Designing an antibody against a Haloarcula helix-turn-helix protein

The surface this antibody covers runs from the end of a helix through an acidic loop, across neighbouring strands and out to the tail of the chain. It belongs to an HTH domain-containing protein from Haloarcula. Nothing here is measured: structures and outcomes alike are computed.

Target: MTEDRDSEGGRPREYDENDVLMALRDLDDGSGVRTGEVAERVGCSTRTALRRLSSLEEDGEVESVKVTERMKLWSVIGE

Starting antibody Fv: VH: QVQLVQSGAEVKKPGSSVKVSCKASGGSSDKYIVSWVRQAPGQGLEWMGSISTFSGTANYAQKFQGRVTITADESTSTAYMELSSLRSEDTAVYYCARERLYMMRHWGQGTLVTVSS VL: DIQMTQSPSSVSASVGDRVTITCRASQGIGLWFNWYQQKPGKAPKLLIYAASNLYSGVPSRFSGSGSGTDFTLTISSLQPEDFATYYCQQTFSSPTFGQGTKVEIK

Co-folded model of the target and the binder:
């Protein structure tokens, strides 16, 4: 799936879902990745990474699991 | 959909070795963990070890360290578990399970290994 | 290793009964905890992950709760296909399973 932002005039986006997804794929070995680790790789805030990861999860591209009150792990869906 | 098919049942003598295979089909991710879990007759589940298909790194339960070797061949989508120095207490059904995010989501059908003299 | 202790060892119940199974960890494990179901002659199937989340395809009569050391699996209205053995599992460290709880027909 390709986002069509570049075919429309307007402001450059900071980061899109594809950048976050690629970072997650690079970092994830099947055991999952913390939101902060994704943010660091992409070069965005943790809040921005969380928003994008949540959107990808709604779209069925990634999944998450909460393992403590404060820690959530993300993984690309691999069936 | 992911499917795991294991090699057939084996009858072994004490002191020998057994190597069980686990072939995967389906699924879209090339990065997952294969765990091996055994179950003696009438008993519970016992984790033996695992291997990451990405790094090739294997980890073993301390009880089996030195007797178990877990390997994977990505070209054939097959993982292997070899248990050496078999004894009657090793009689069990041996399962492989495909794991992501600490969930054993897909299991093979199990391989009965019987160790008797 | 972290020891997981299930209670009870077995339950005799009728269709429609509420069944509760508990599992205790020998140390705190947060939500690094799953439940599996196993029917005779079959491989285990994942039911609940991270203590309270239903895995895909699992009926809503199953629920899980707990964190830390004490965890509970509840079947709100037992169905014929629910007669099975249930295992808890910790994933905080090298995984270990509880000894199992067999749910059988009265």
């Amino acid at each position: 799936m390709t986002e069509d932002r570049d075919s429309e005039g307007g402001r450059p986006r900071e980061y899109d879902e594809n950048d976050v997804l690629m970072a997650l794929r690079d970092l994830d070995d099947g055991s999952g990745v913390r939101t902060g680790e994704v943010a660091e790789r992409v070069g965005c805030s943790t809040r921005t990474a969380l928003r994008r990861l949540s959107s990808l999860e709604e779209d069925g591209e990634v999944e998450s699991v909460k393992v403590t009150e404060r820690m959530k792990l993300w993984s690309v869906i691999g069936e | 959909q992911v499917q795991l098919v294991q090699s057939g049942a084996e009858v072994k003598k004490p002191g020998s070795s057994v190597k069980v295979s686990c072939k995967a089909s389906g699924g879209s991710s090339d990065k997952y963990i294969v765990s091996w879990v055994r179950q003696a007759p009438g008993q519970g589940l016992e984790w033996m070890g695992s291997i990451s298909t990405f790094s090739g790194t294997a980890n073993y339960a301390q009880k089996f360290q030195g007797r178990v070797t877990i390997t994977a061949d990505e070209s054939t989508s097959t993982a292997y578990m070899e248990l050496s120095s078999l004894r009657s207490e090793d009689t069990a059904v041996y399962y492989c399970a495909r794991e992501r995010l600490y969930m054993m989501r897909h299991w093979g059908q199990g391989t009965l290994v019987t160790v008797s003299s | 290793d972290i020891q997981m202790t299930q209670s009870p060892s077995s339950v005799s119940a009728s269709v429609g009964d509420r069944v509760t199974i508990t599992c205790r960890a020998s140390q705190g494990i947060g939500l690094w905890f799953n439940w599996y179901q196993q029917k005779p002659g079959k491989a285990p199937k994942l039911l609940i992950y991270a203590a309270s989340n239903l895995y895909s395809g699992v009926p809503s009569r199953f629920s899980g709760s707990g964190s830390g050391t004490d965890f509970t699996l509840t079947i709100s209205s037992l169905q014929p296909e629910d007669f099975a053995t249930y295992y808890c599992q910790q994933t905080f460290s090298s995984p270990t399973f509880g000894q199992g709880t067999k749910v059988e027909i009265k």

Antibody residues carry H: or L: for the heavy or light chain, target residues have no prefix, and numbering is sequential along each chain. At the outset, CDR-H3 lies between loop and strands, CDR-H1 reaches the helix end and tail, and CDR-L1 rests along the strand holding V67. Each step is compared with the reference, the best design so far.

With H:S28R in CDR-H1 and H:R105Y in CDR-H3, does the binder become less sticky? Prediction: yes, less sticky, and both are dropped. Position 28 goes from grazing the tail to making no steady contact. Tyrosine cannot replace the salt bridge from H:R105 to E63, and H:R100 leaves D28 to pair with E63 instead. One arginine covering for two may be the cost.

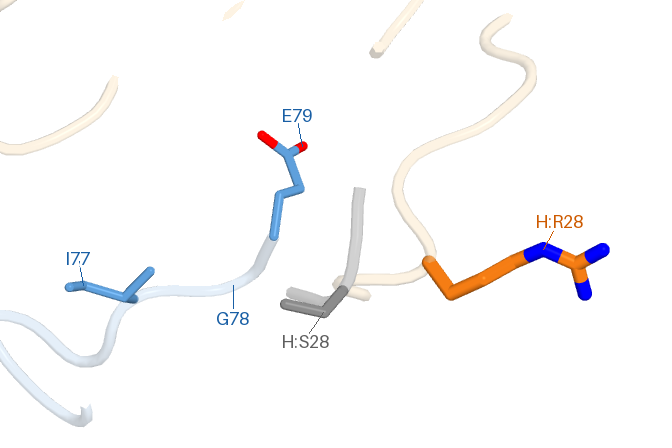
H:S28R near I77, G78 and E79, with the old side chain gray, the new one orange and the target blue. Each close-up shows one of several predicted models, with close polar atoms joined by dashes; the text goes by what most predictions agree on, which may be fewer bonds.

What happens to binding with L:L31V and L:W32Y in CDR-L1? Prediction: it gets much weaker, so neither stays. The original leucine lies against K66, V67 and T68 and shares a backbone hydrogen bond with V67, while the tryptophan covers V67 and L73. Shrinking both may leave too little nonpolar contact, but the model cannot place this variant reliably.

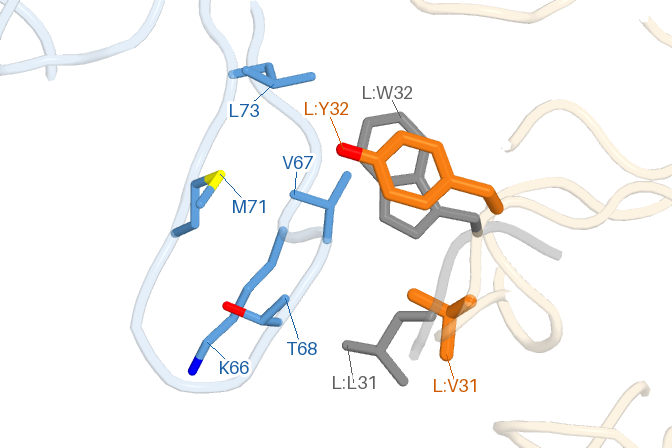
L:L31V and L:W32Y beside K66, V67, T68 and L73.

Does H:S52N in CDR-H2 make a better or a worse binder? Prediction: a better one, which becomes the reference. Serine hardly reaches D29, whereas the longer asparagine hydrogen-bonds to both its side chain and its backbone. H:Y102 also gains a bond to the S31 backbone. The amide seems well suited to this exposed, polar loop.

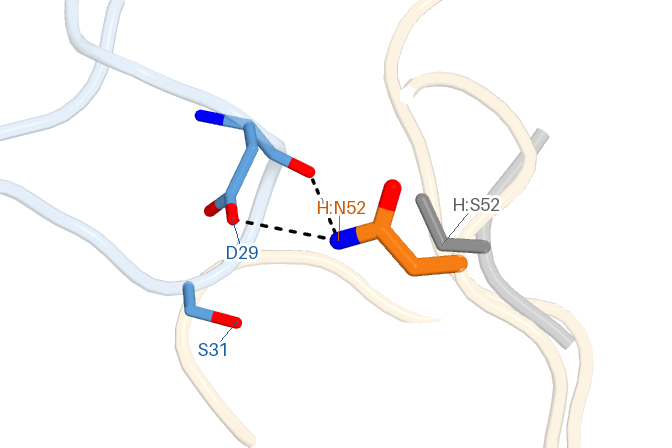
H:S52N next to D29 and S31.

Can H:K31N in CDR-H1 out-bind the reference? Prediction: no, it falls short and is set aside. Lysine bonds to the R25 backbone, asparagine to that of D28, and both rest on D29. H:F54 gains contact with D29, but H:N52 loses its bond to the D29 backbone. That loss, or removing a positive charge near acidic residues, could explain the drop.

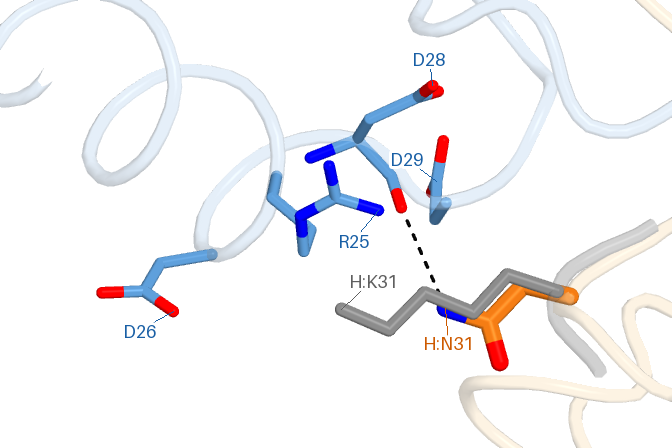
H:K31N among R25, D26, D28 and D29.

Could H:S28R with H:R100L in CDR-H3 weaken the interaction? Prediction: yes, it likely does, and the reference stands. The new arginine at 28 lies along the tail and keeps a backbone bond to G78. Leucine at 100 touches G30 and G78 but gives up a salt bridge to D28 and hydrogen bonds to S75 and the V76 backbone. A greasy side chain in that polar spot is the likelier culprit.

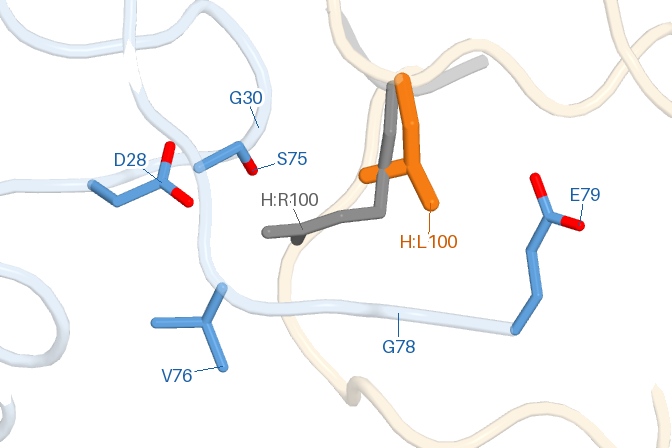
H:R100L with D28, G30, S75 and V76.

Does the binder lose stickiness with H:G27E, H:S29H, H:R98Y and L:A50Q? Prediction: yes, and all are discarded. In CDR-H1, glutamate finds no steady partner, and histidine touches V76 and G78 without serine's backbone bond. Tyrosine at 98 trades a salt bridge with E79 for a hydrogen bond to its backbone. The CDR-L2 glutamine reaches V65 and K66, but H:K31 and L:L31 lose their bonds to R25 and V67. The new contacts apparently do not repay the losses.

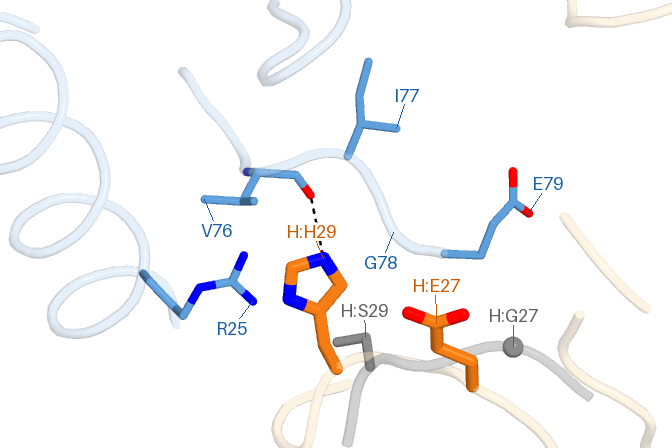
H:S29H and H:G27E near V76, I77, G78 and E79.

How does binding respond to H:S28N with L:L31H? Prediction: it gets weaker, so the reference is unchanged. In the reference, H:S28 hydrogen-bonds to G78, while asparagine only brushes the tail. Histidine keeps the backbone bond to V67 but loses contact with K66, perhaps fitting the strand less snugly than leucine. Either mutation could be responsible.

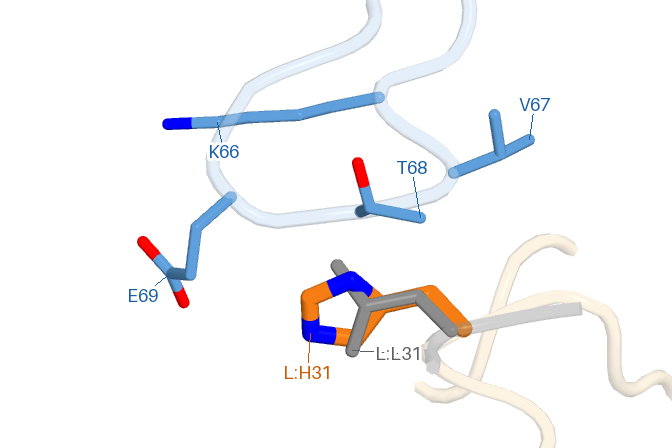
L:L31H along K66, V67 and T68.

Do H:K31H, H:I33L, H:Y102G and L:S52H add up to a better or a worse binder? Prediction: a much worse one, with no dependable binding arrangement, and none is kept. H:I33 and L:S52 had little or no contact to lose. H:K31 held the R25 backbone, and H:Y102 bonded to S31 and covered L73. Removing that whole aromatic side chain is a plausible cause, though it is not tested alone.

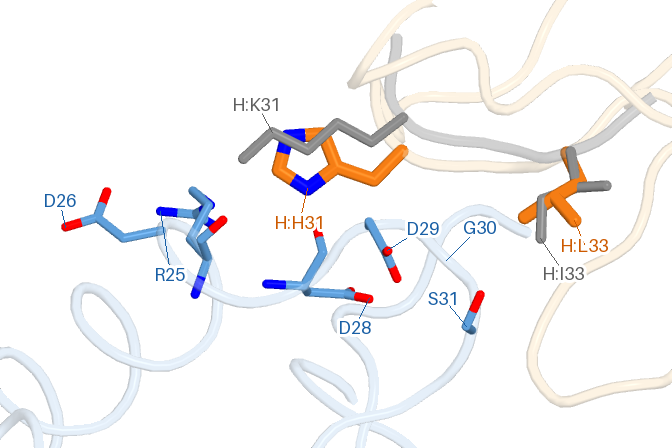
H:K31H and H:I33L by R25, D29, G30 and S31.

Can H:S28D with L:L31E beat the reference? Prediction: no, it falls far short and is rejected. Aspartate loses the bonds to G78. Glutamate keeps the backbone bond to V67 but loses contact with K66 and T68, while L:W32 picks up M71. Two extra negative charges probably sit poorly against an already acidic target.

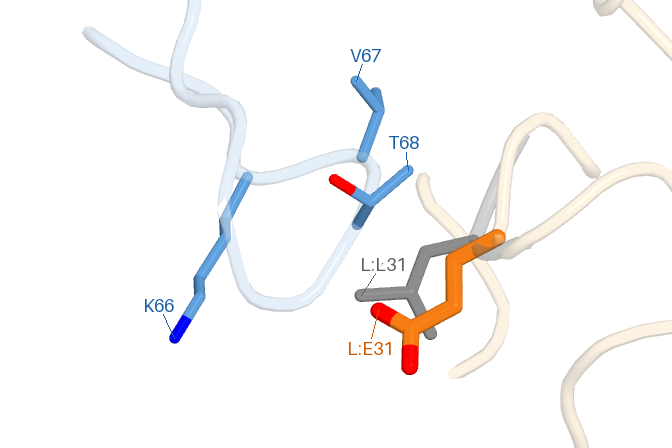
L:L31E facing K66, V67 and T68.

Could H:S29H alone weaken the interaction? Prediction: unlikely; it stays similar, and the reference keeps its place. Histidine, like serine, touches G78 and bonds to its backbone, although H:Y102 loses its bond to S31. The position seems to tolerate a ring, which points to the other mutations in the earlier set containing H:S29H.

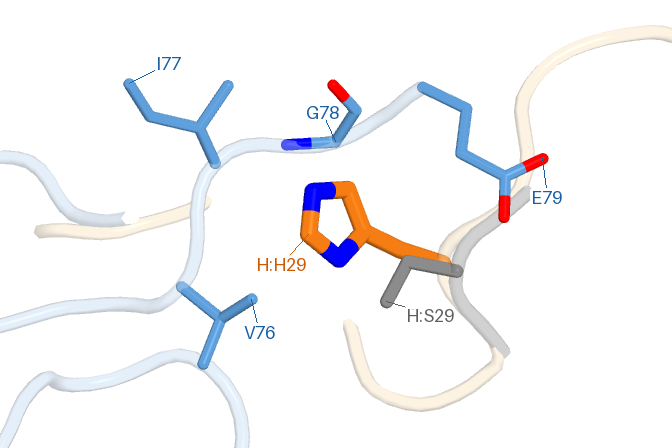
H:S29H beside V76, I77, G78 and E79.

Is the binder less sticky with H:R98H and H:L101T in CDR-H3? Prediction: yes, far less, and both are abandoned. Arginine supplied the salt bridge to E79. Leucine sat centrally against E63, S64, V65, L73 and S75, its backbone bonded to G30. Small, polar threonine may underfill that site, but the variant's placement is too uncertain to tell.

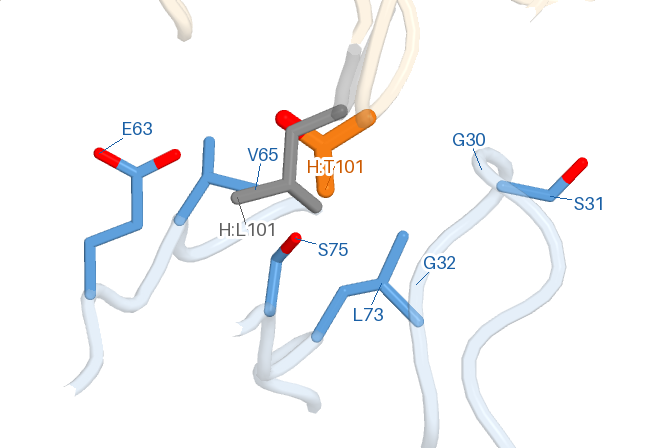
H:L101T amid G30, E63, V65, L73 and S75.

What happens if we go with H:S29T, H:Y32N, H:R98K and H:R105S? Prediction: binding gets much weaker, and none carries forward. Threonine only grazes G78, and the other new residues make no steady contact. The salt bridges from 98 to E79 and from 105 to E63 vanish, and H:N52 loses a bond to D29. H:R100 again leaves D28 for E63, suggesting that H:R105 frees it to serve the loop.

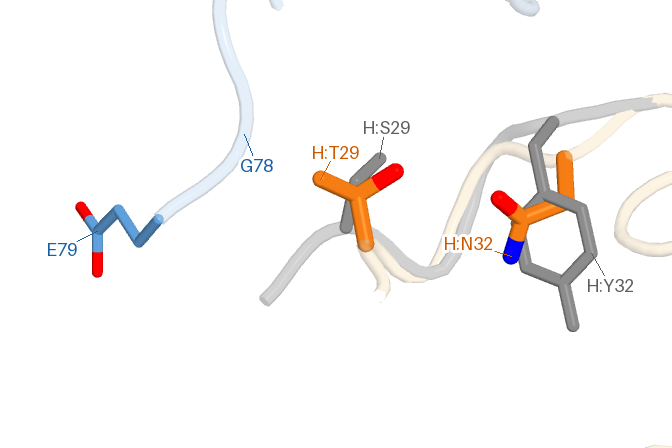
H:S29T and H:Y32N near G78 and E79.

Is the binder better or worse with H:F54H in CDR-H2 and H:L101Y? Prediction: much worse, so both go. Phenylalanine only skimmed D29, which makes the central leucine the likelier loss. No trustworthy complex emerges, but tyrosine may be too bulky here. Together with the threonine variant, this hints at a site sized for leucine.

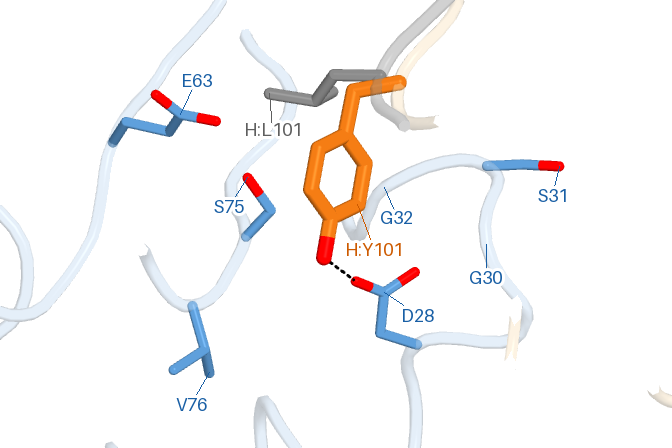
H:L101Y with G30, S31, E63 and S75.

Can H:S28T with H:F54K out-bind the reference? Prediction: yes, and it becomes the new reference. Threonine gives up serine's bonds to G78, so those appear dispensable. Where phenylalanine hardly touched the target, lysine rests on D29 and bonds to the backbones of D26 and D28. H:H106 also gains a bond to E79. A flexible, positive side chain at the acidic loop is the likely benefit, though the pair is only tested together.

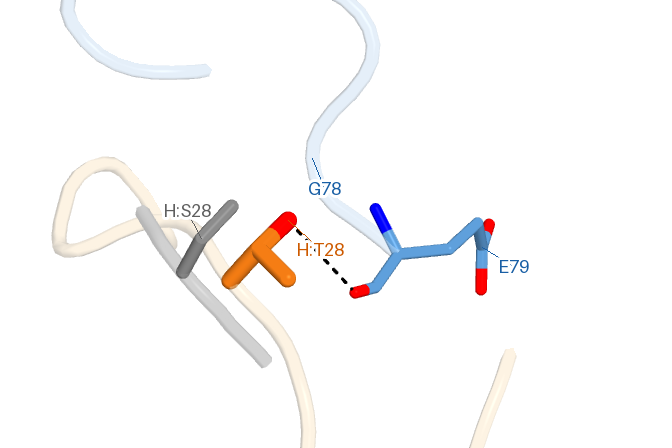
H:S28T next to G78 and E79.

Could H:R100K with L:W32Y weaken the interaction? Prediction: unlikely; it should strengthen it, and both join the reference. Lysine keeps the bond to the V76 backbone, loses the one to S75, touches G30 and moves the salt bridge from D28 to E63. Tyrosine holds V67 but not L73. Several other contacts fade, so the gain has no clear structural explanation. Still, L:W32Y is tolerated here, casting suspicion on L:L31V or the combination in their earlier pairing.

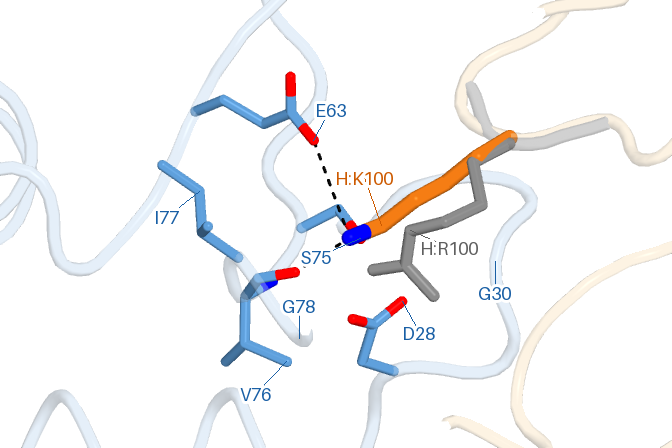
H:R100K among D28, G30, E63, S75 and V76.

Does the binder become less sticky with H:K31N, H:N52S, H:M103Q and L:Y32F? Prediction: no, it becomes stickier, and all are kept. Asparagine at 31 replaces a backbone bond to G30 with one to D28 and rests on D29. Serine at 52 surrenders the D29 bonds, glutamine in CDR-H3 just reaches V65, and phenylalanine still covers V67. H:K100 gains S75 but loses E63, and H:K54 loses its D28 bond. No mutation can take sole credit. H:K31N was predicted to hurt earlier; it may fit now because H:K54 supplies nearby charge and H:N52 no longer competes for the loop.

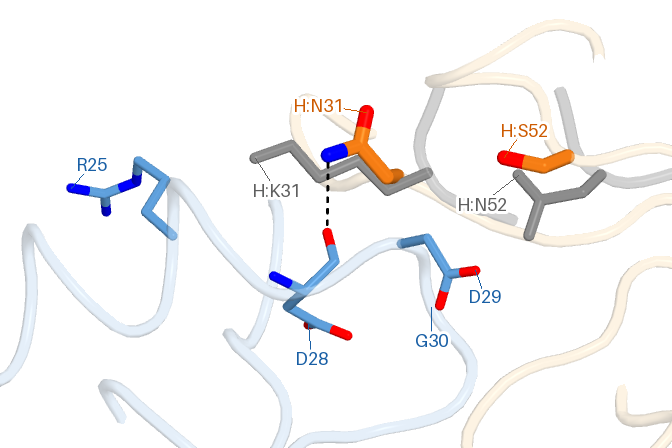
H:K31N and H:N52S around R25, D28, D29 and G30.

This last design is the best overall, predicted to bind far better than the start, with a confidently modelled interface. Its net mutations are H:S28T, H:K31N, H:F54K, H:R100K, H:M103Q and L:W32F.

Final antibody Fv: VH: QVQLVQSGAEVKKPGSSVKVSCKASGGTSDNYIVSWVRQAPGQGLEWMGSISTKSGTANYAQKFQGRVTITADESTSTAYMELSSLRSEDTAVYYCAREKLYQMRHWGQGTLVTVSS VL: DIQMTQSPSSVSASVGDRVTITCRASQGIGLFFNWYQQKPGKAPKLLIYAASNLYSGVPSRFSGSGSGTDFTLTISSLQPEDFATYYCQQTFSSPTFGQGTKVEIK

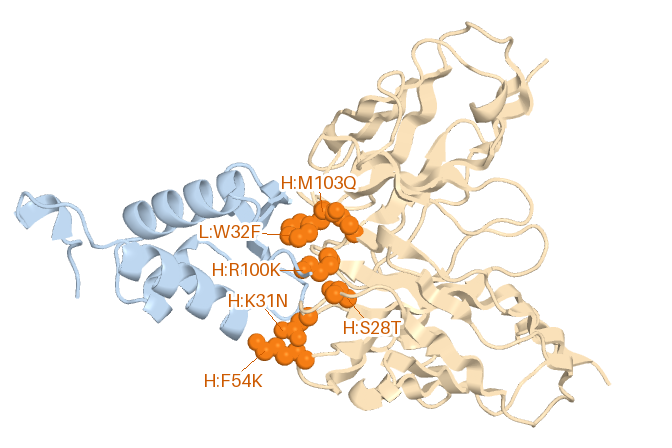
The final complex, with the target pale blue, the binder pale orange and side chains that differ from the start as orange spheres.

So what does this target want? On the strands, the predictions favor a nonpolar core: leucine at H:101 over V65 and L73, tyrosine at H:102 between S31 and L73, leucine at L:31 with its backbone paired to V67, and an aromatic ring at L:32, with L:Y49 resting on V65. Around that core they favor positive charges and hydrogen-bond donors: H:R105 at E63, lysine or arginine at H:100 reaching S75 and V76, and H:K54 with H:N31 at the stretch from D26 to D29. Asparagine's value at H:31 or H:52 appears to depend on its neighbours.

The predictions argue against adding acidic residues, putting a hydrophobic side chain at H:100, or replacing the two leucines, H:Y102, H:R98 or H:R105. Those warnings all come from combined mutations, so they are firmer as a pattern than for any single position.